Substitutions in a minibinder against a Niabella DUF4367 protein

The target is a DUF4367 domain-containing protein from Niabella.

Target sequence: METGNKQFSIEATIDGKRTQIQVTPAETTDGVTFYKCSVGSGEITQIRNDEGFWKQIWGDLSDEEVKSIGAVIDSYAEKNKITS

Starting binder sequence: SEVYVLKAQFREKAKGKGKKKPPKWKKLMITIEGDNFVLQTNDPEVRRVMEKNVKEAKKLSSLKAAEFLKERLEKYLKDNKKEVRDVQVEKKNQ

Folding the sequences together gives this model.
Amino acid sequence: METGNKQFSIEATIDGKRTQIQVTPAETTDGVTFYKCSVGSGEITQIRNDEGFWKQIWGDLSDEEVKSIGAVIDSYAEKNKITS
Amino acid sequence: SEVYVLKAQFREKAKGKGKKKPPKWKKLMITIEGDNFVLQTNDPEVRRVMEKNVKEAKKLSSLKAAEFLKERLEKYLKDNKKEVRDVQVEKKNQ
């Protein structure tokens, strides 16, 4: 089994600095996927893609930081869809 | 056992004064594991309201309790015209 709740790592700009971020997919009770994002052991945000728009559902990041993380998550997801 | 986490961020709507800073976001989280409910919030009014709802929710199964609390929180936020990022319940895998 390949999936589960495995973390993956991305790099995005936080506070003007390229930062390694651990991303953990999670689900709501009604089946909506969202992403918990951490630096080290500290969660910095939870975000969700709503029809191409990334929104912060929990956290204190700026809209620009959320967009930066979301864009890299999008790229990661796209690569995994086309890899067999 | 199953764990559910209700989360919301909300704030007062900005008054129509143009370029003022928006109000700061307030947070609420309720973690539900079996019959254990942990409510965390930095908004005293929401704490008071939701503590009452938690008492009622303890009569329900964990999933039903989470759904009940989500509905009550959504109603409160709407009735009080708060700006809301989202109100969601996370299902944690065990």
């Amino acid at each position: 089994m390949e999936t589960g709740n495995k973390q993956f790592s991305i790099e995005a700009t936080i506070d003007g600095k390229r930062t390694q971020i651990q991303v953990t997919p999670a689900e709501t009770t009604d089946g909506v996927t969202f992403y918990k994002c951490s630096v080290g052991s500290g969660e910095i945000t939870q975000i969700r893609n709503d029809e191409g728009f990334w929104k912060q559902i929990w956290g204190d990041l700026s809209d620009e930081e959320v967009k930066s993380i979301g864009a890299v998550i999008d790229s990661y997801a796209e690569k995994n869809k086309i890899t067999s | 056992s199953e764990v559910y986490v209700l989360k919301a961020q909300f704030r007062e709507k900005a008054k129509g004064k143009g370029k003022k800073k928006p109000p700061k976001w307030k947070k609420l989280m309720i973690t539900i594991e079996g019959d254990n409910f942990v409510l965390q919030t930095n908004d005293p009014e929401v704490r008071r309201v939701m503590e009452k709802n938690v008492k009622e929710a303890k009569k329900l199964s964990s999933l039903k309790a989470a759904e009940f609390l989500k509905e009550r929180l959504e109603k409160y936020l709407k009735d009080n015209k708060k700006e809301v990022r989202d109100v969601q319940v996370e299902k944690k895998n065990q």

All structures and binding effects here are computed predictions, so experiments might show something different.

The first mutant has histidine in place of the binder's Lys92, and predicted binding falls below that of the starting design, our initial baseline. Lys92, on the binder's fourth strand, sits near the target's Lys36. Removing a positive charge there might seem helpful, but the mutant cannot be placed reliably on the target, so its contacts offer no explanation.

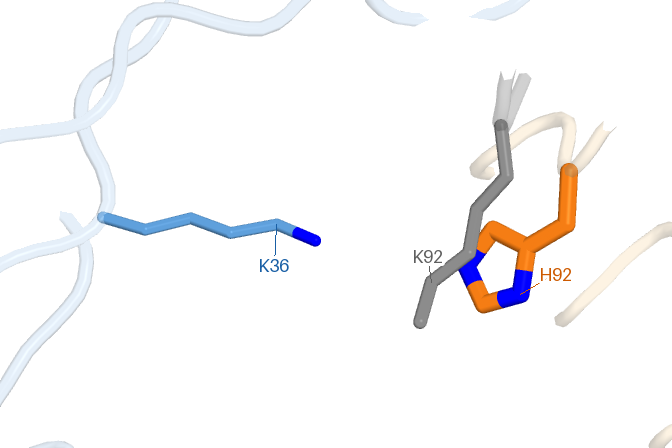
Histidine (orange) in place of Lys92 (gray), with the target's Lys36 (blue). Dashes in these pictures mark polar contacts in a single prediction; some don't hold up in repeat predictions, and the text doesn't count them.

Introduced together, isoleucine in place of Leu28 and histidine in place of Val89 are a predicted setback. Leu28, on the second strand, only grazes the target's Trp58, whereas Val89, on the fourth, rests against the target's Thr29 and shares a backbone hydrogen bond with it. No dependable complex emerges, and either substitution could be responsible.

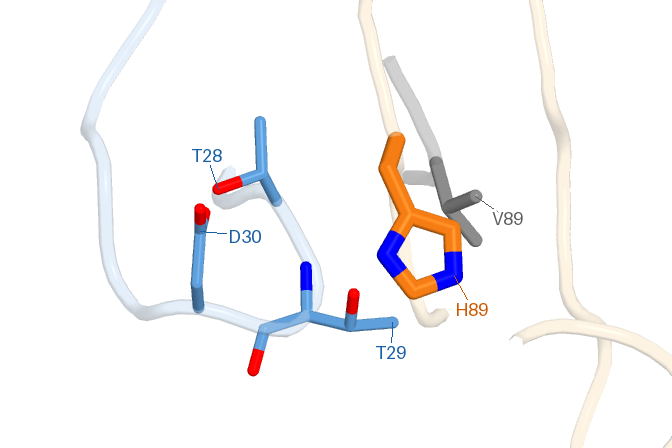
Histidine in place of Val89, overlaid on the baseline's pose, with the target's Thr28, Thr29 and Asp30.

With glutamate in place of Lys92, the binder is expected to hold the target about as tightly as the baseline does. Reversing the charge could create an attraction to the target's Lys36, but the glutamate hardly reaches it and forms no salt bridge. Lys92 stays.

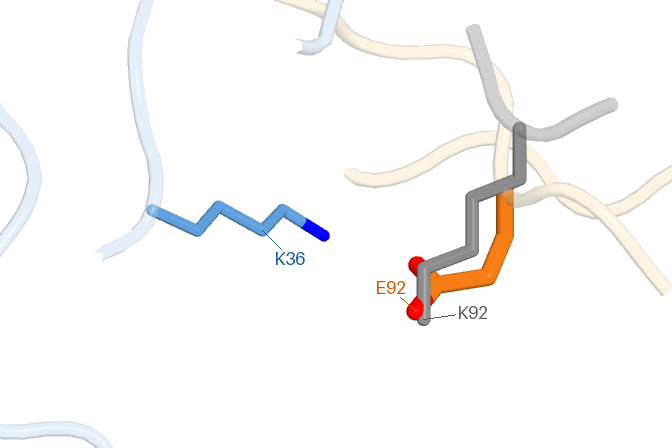
Glutamate in place of Lys92, with the target's Lys36.

Predicted binding is reduced with tryptophan in place of Asp86. This fourth-strand aspartate forms a salt bridge with the target's Arg48 and lies against its Ile57. The mutant has no trustworthy bound structure, but a bulky, neutral ring cannot keep that charge pairing, which may account for the loss.

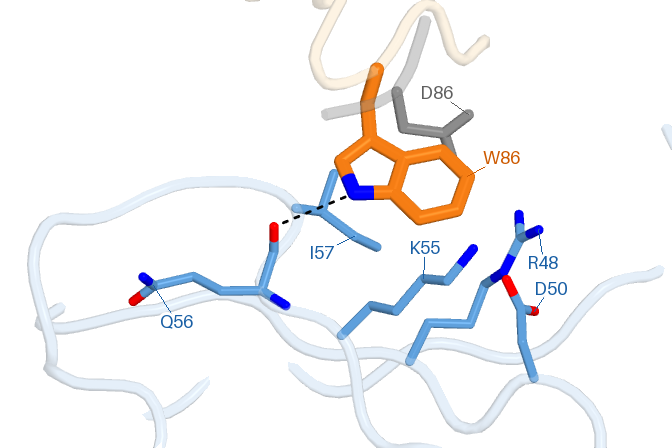
Tryptophan in place of Asp86, with the target's Arg48, Lys55 and Ile57.

Arginine in place of Lys27, together with glutamate in place of Asp86, is a predicted improvement. On the second strand, Arg27 keeps the lysine's contact with the target's Trp58 and salt bridge to its Asp60. The longer Glu86 lies along the target's Arg48 and pairs with its Lys55, though it also nears its negative Asp50. The binder's Gln88 gains a hydrogen bond to that same arginine. Neither substitution can be credited alone, and both enter the baseline.

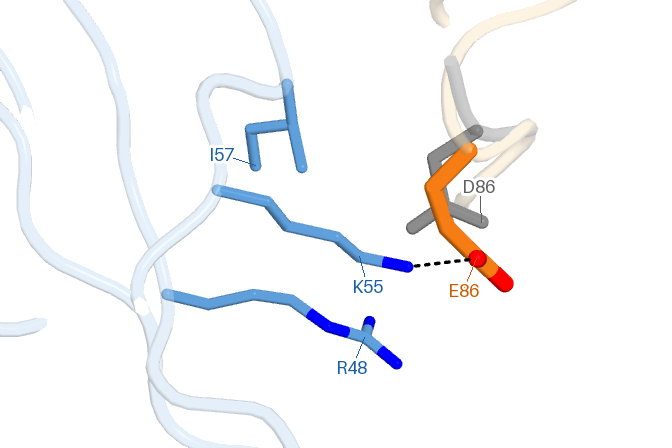
Glutamate in place of Asp86, with the target's Arg48, Lys55 and Ile57.

With tryptophan in place of Gln88, the binder is predicted to bind far more loosely. The fourth-strand glutamine nestles against the target's Thr28, Phe34 and Ile57 and hydrogen-bonds to its Arg48. Tryptophan reaches the target's Trp58 but gives up the phenylalanine and arginine, while the binder's Lys91 loses its backbone bond to the target's Glu27 and contact with its Thr29. The double ring may be too large to let the strand lie flush.

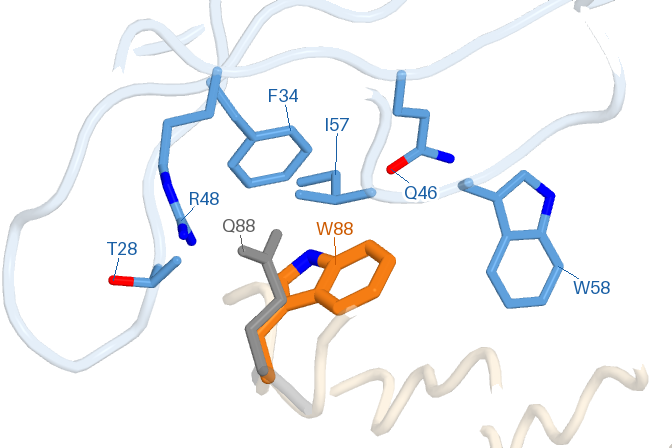
Tryptophan in place of Gln88, with the target's Thr28, Phe34, Arg48, Ile57 and Trp58.

Computed binding drops sharply with phenylalanine in place of Lys92. The like charge beside the target's Lys36 is gone, yet no convincing complex results. Since histidine also fares poorly and glutamate is tolerated, this position may prefer a flexible, charged side chain to a ring.

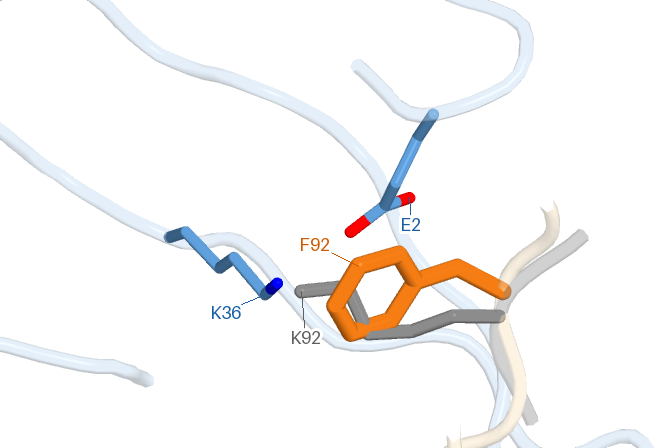
Phenylalanine in place of Lys92, with the target's Glu2 and Lys36.

Introduced into the baseline, methionine in place of Glu90 is a major predicted setback. This fourth-strand glutamate touches the target's Phe34 and forms a salt bridge with its Lys36. The mutant's placement is uncertain, but methionine offers packing without charge, suggesting that the salt bridge matters.

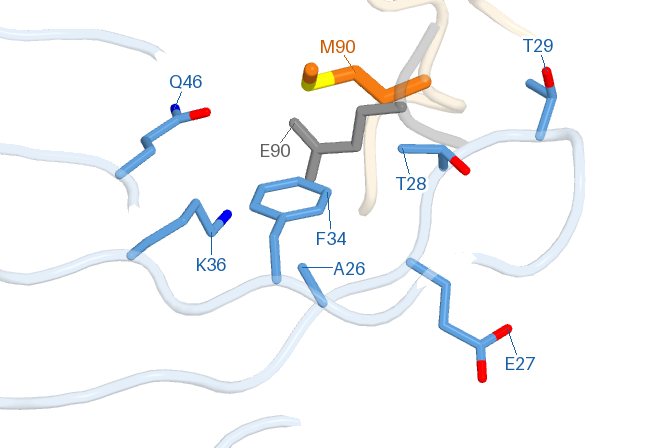
Methionine in place of Glu90, with the target's Phe34, Lys36 and nearby residues.

The mutant with aspartate in place of both Arg85 and Glu86 is expected to bind much more weakly. On the fourth strand, Arg85 leans on the target's Gln56 and hydrogen-bonds to the backbone of its Gly59, while Glu86 pairs with its Lys55. Short aspartates may fail to reproduce these contacts, but there is no reliable structure to check, and the two effects cannot be separated.

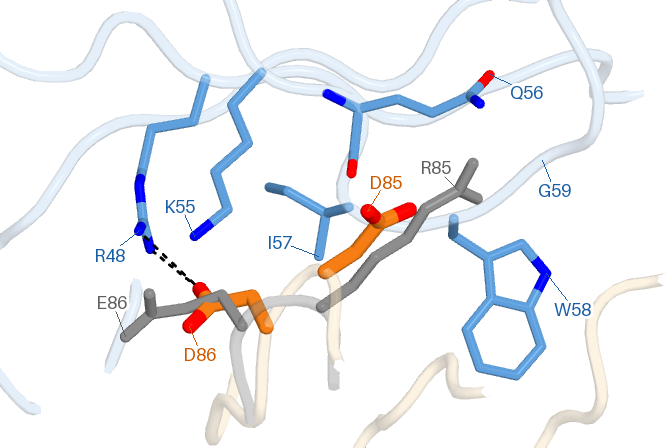
Aspartate in place of Arg85 and Glu86, with the target's Arg48 and Lys55 through Gly59.

Modelled binding is reduced with asparagine in place of Arg85. Asparagine hydrogen-bonds with the target's Lys55 and Gln56 through backbone atoms, but lacks the arginine's packing and its bond to the target's Gly59. The binder's Lys7 also comes near the target's like-charged Lys36. The new bonds apparently do not make up for a long side chain lying across the surface.

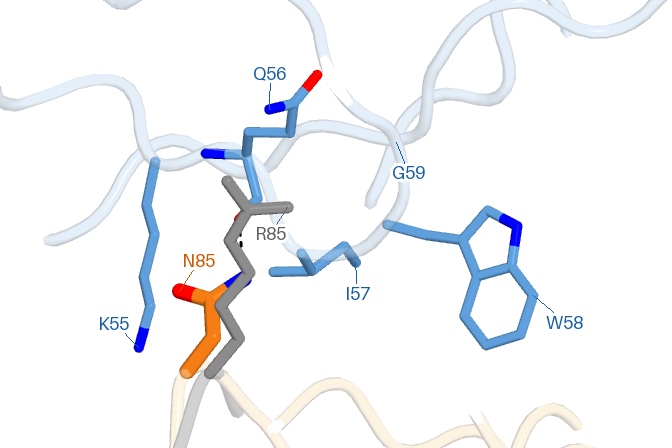
Asparagine in place of Arg85, with the target's Lys55 through Gly59.

Together, histidine in place of Arg27 and leucine in place of Glu86 are a large setback for predicted binding. The original residues form salt bridges with the target's Asp60 and Lys55, respectively. Losing that charge pairing is a plausible cause, although the mutant's binding arrangement is unresolved and neither substitution is tested alone.

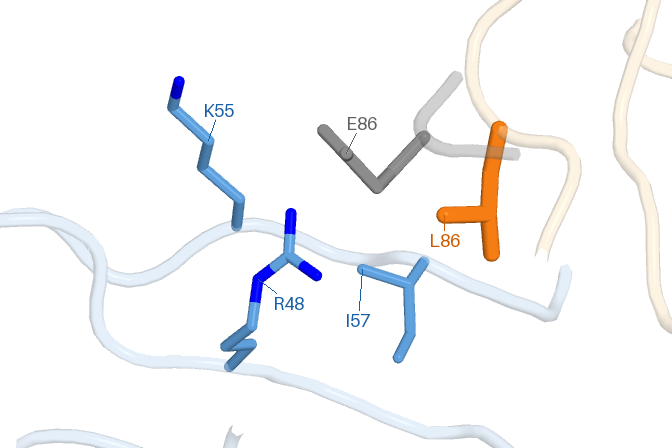
Leucine in place of Glu86, with the target's Arg48, Lys55 and Ile57.

With phenylalanine in place of Ala8 and threonine in place of Arg85, the binder is predicted to bind more loosely. Position 8, on the first strand, only brushes the target's Trp58 with either side chain. Thr85 trades the arginine's contacts for packing on the target's Ile57 and a hydrogen bond to its backbone. The binder's Lys7 leaves the target's Gln46 for a salt bridge with its Glu43, and the binder's Glu86 loses its bridge to the target's Lys55. The cost may lie in this wider rearrangement.

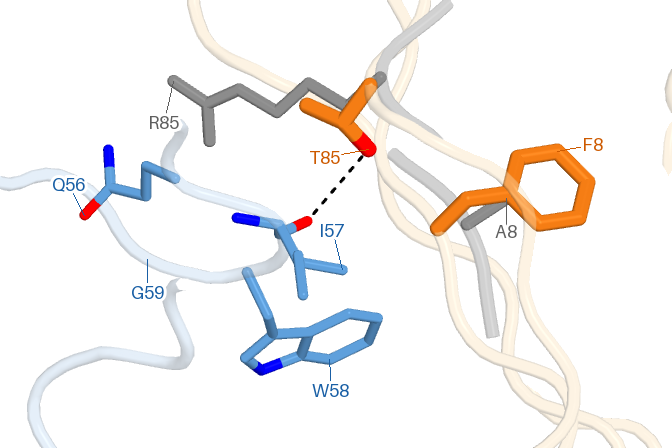
Threonine in place of Arg85 and phenylalanine in place of Ala8, with the target's Gln56 through Gly59.

Predicted binding is greatly reduced with asparagine in place of Leu63. This leucine, on the binder's second helix, presses against the target's Thr29. A polar amide may spoil that packing or unsettle the binder's own fold, and without a credible complex the cause remains open.

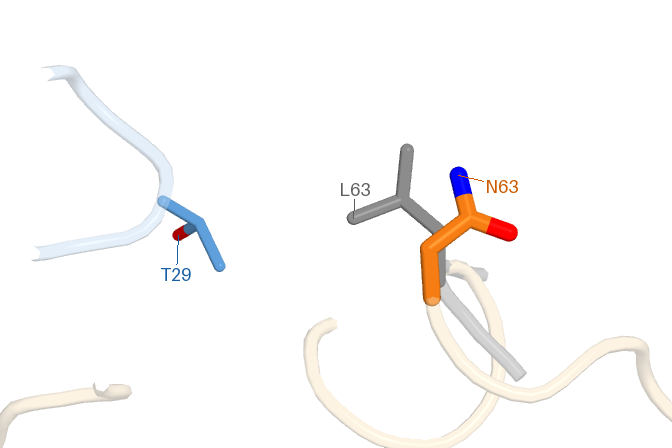
Asparagine in place of Leu63, with the target's Thr29.

Introduced into the first strand, arginine in place of Lys7 is a predicted improvement. Arginine still lies against the target's Gln46 and Trp58, but loses the hydrogen bond to that glutamine and approaches the target's positive Lys36. Meanwhile, the binder's Arg85 moves its hydrogen bond along the target's backbone from Gly59 to Gln56. These contacts do not readily explain the gain, though arginine's flat guanidinium group may suit the tryptophan ring. Arg7 joins the baseline.

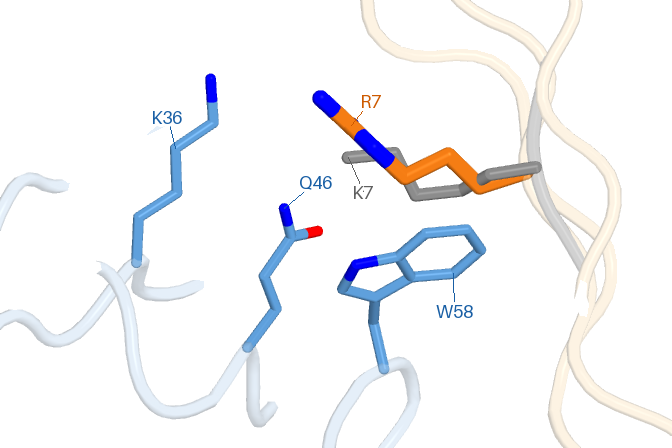
Arginine in place of Lys7, with the target's Lys36, Gln46 and Trp58.

With tyrosine in place of Gln88, the binder is expected to bind more tightly. Tyrosine keeps the packing against the target's Thr28, Phe34 and Ile57, and hydrogen-bonds to its Gln46 instead of its Arg48. The binder's Gln9 gains a hydrogen bond to the target's Asp60, its Arg85 switches its bond from the target's Gln56 to Lys55, and its Glu86 is no longer near the target's Asp50. A single ring with a polar tip seems to fit where tryptophan does not. Tyr88 is carried forward.

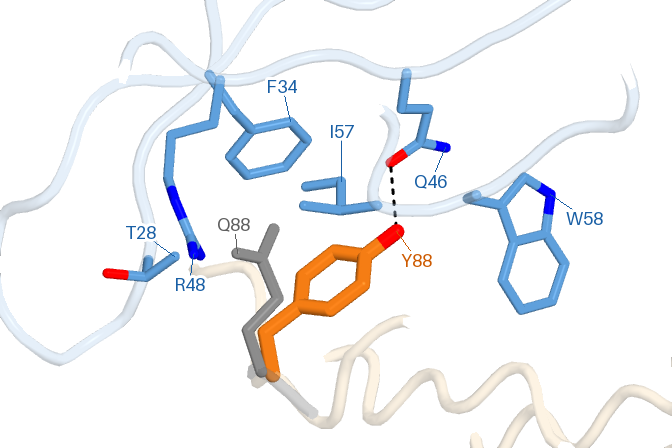
Tyrosine in place of Gln88, with the target's Thr28, Phe34, Gln46 and Ile57.

Computed binding is reduced with isoleucine in place of Glu86. In the current baseline, the glutamate rests on the target's Arg48 and Ile57 and forms salt bridges with its Arg48 and Lys55. Isoleucine preserves only the packing, which points to charge as the missing ingredient. The binder's Met29 gains contact with the target's Trp58, but the newly acquired hydrogen bonds of the binder's Gln9 and Arg85 disappear.

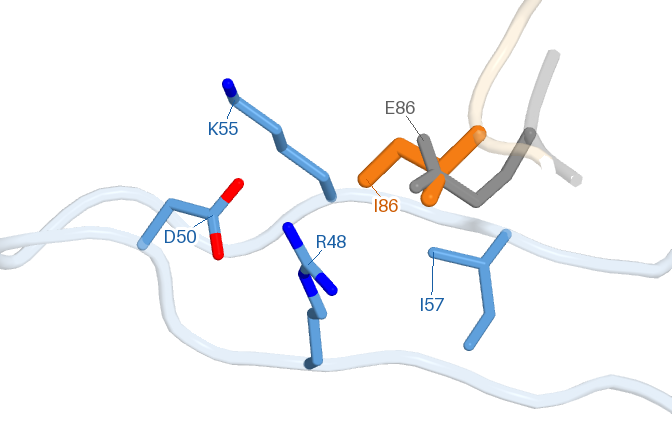
Isoleucine in place of Glu86, with the target's Arg48, Asp50, Lys55 and Ile57.

Introduced alone, histidine in place of Val89 is a severe predicted setback. Histidine retains valine's backbone bond and packing with the target's Thr29, but the binder's Leu63 loses touch with that threonine. The binder's Gln9 also loses its bond to the target's Asp60, and the binder's Arg7 moves away from the target's Lys36. The larger, more polar ring may disturb its neighbours even while its own contacts survive.

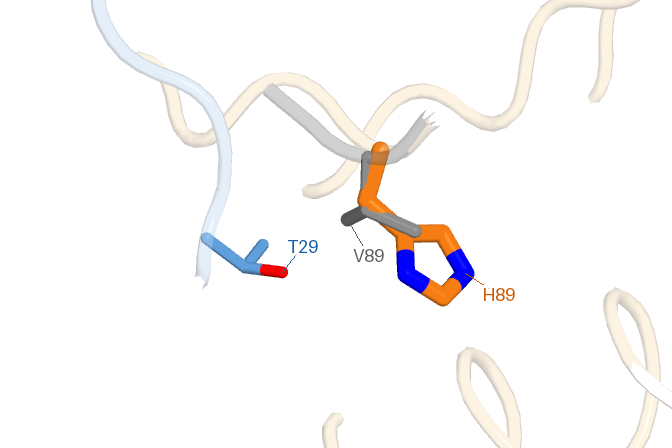
Histidine in place of Val89, with the target's Thr29.

The best design has arginine in place of Lys7 and Lys27, glutamate in place of Asp86 and tyrosine in place of Gln88. It is predicted to bind far better than the starting design, with a confidently modelled interface.

Final binder sequence: SEVYVLRAQFREKAKGKGKKKPPKWKRLMITIEGDNFVLQTNDPEVRRVMEKNVKEAKKLSSLKAAEFLKERLEKYLKDNKKEVREVYVEKKNQ

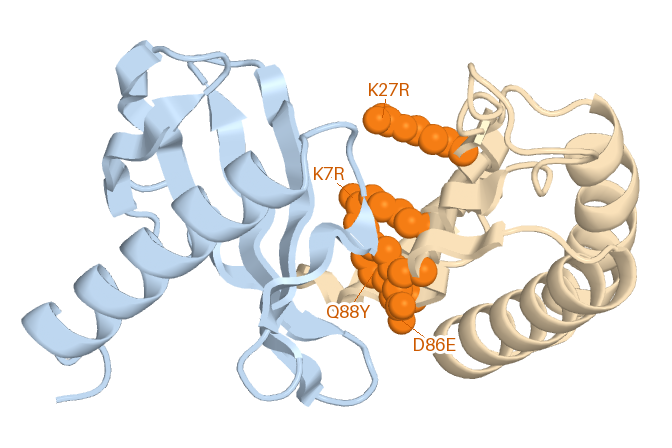
The final complex, with the target pale blue, the binder pale orange and the substituted side chains as orange spheres.

For this target, the predictions favor a binder whose fourth strand pairs its backbone with the target's Thr29 and Glu27 through Val89 and Lys91, while the binder's Tyr4 and Leu63 pack around that threonine. Along the strand, they favor a long arginine at 85, an acid at 86 facing the target's Arg48 and Lys55, and glutamate at 90 facing its Lys36. At 88, tyrosine covers the target's Thr28, Phe34 and Ile57 while bonding to its Gln46. From the other strands, the binder's Arg7, Gln9 and Arg27 gather on the target's Trp58, with the latter two also engaging its Asp60.

The predictions disfavor neutral, hydrophobic replacements for the binder's acids at 86 and 90, short side chains at 85, and polar replacements such as asparagine at 63 or histidine at 89. Rings need careful placement: tyrosine suits position 88, but tryptophan there, like histidine or phenylalanine at 92, weakens predicted binding.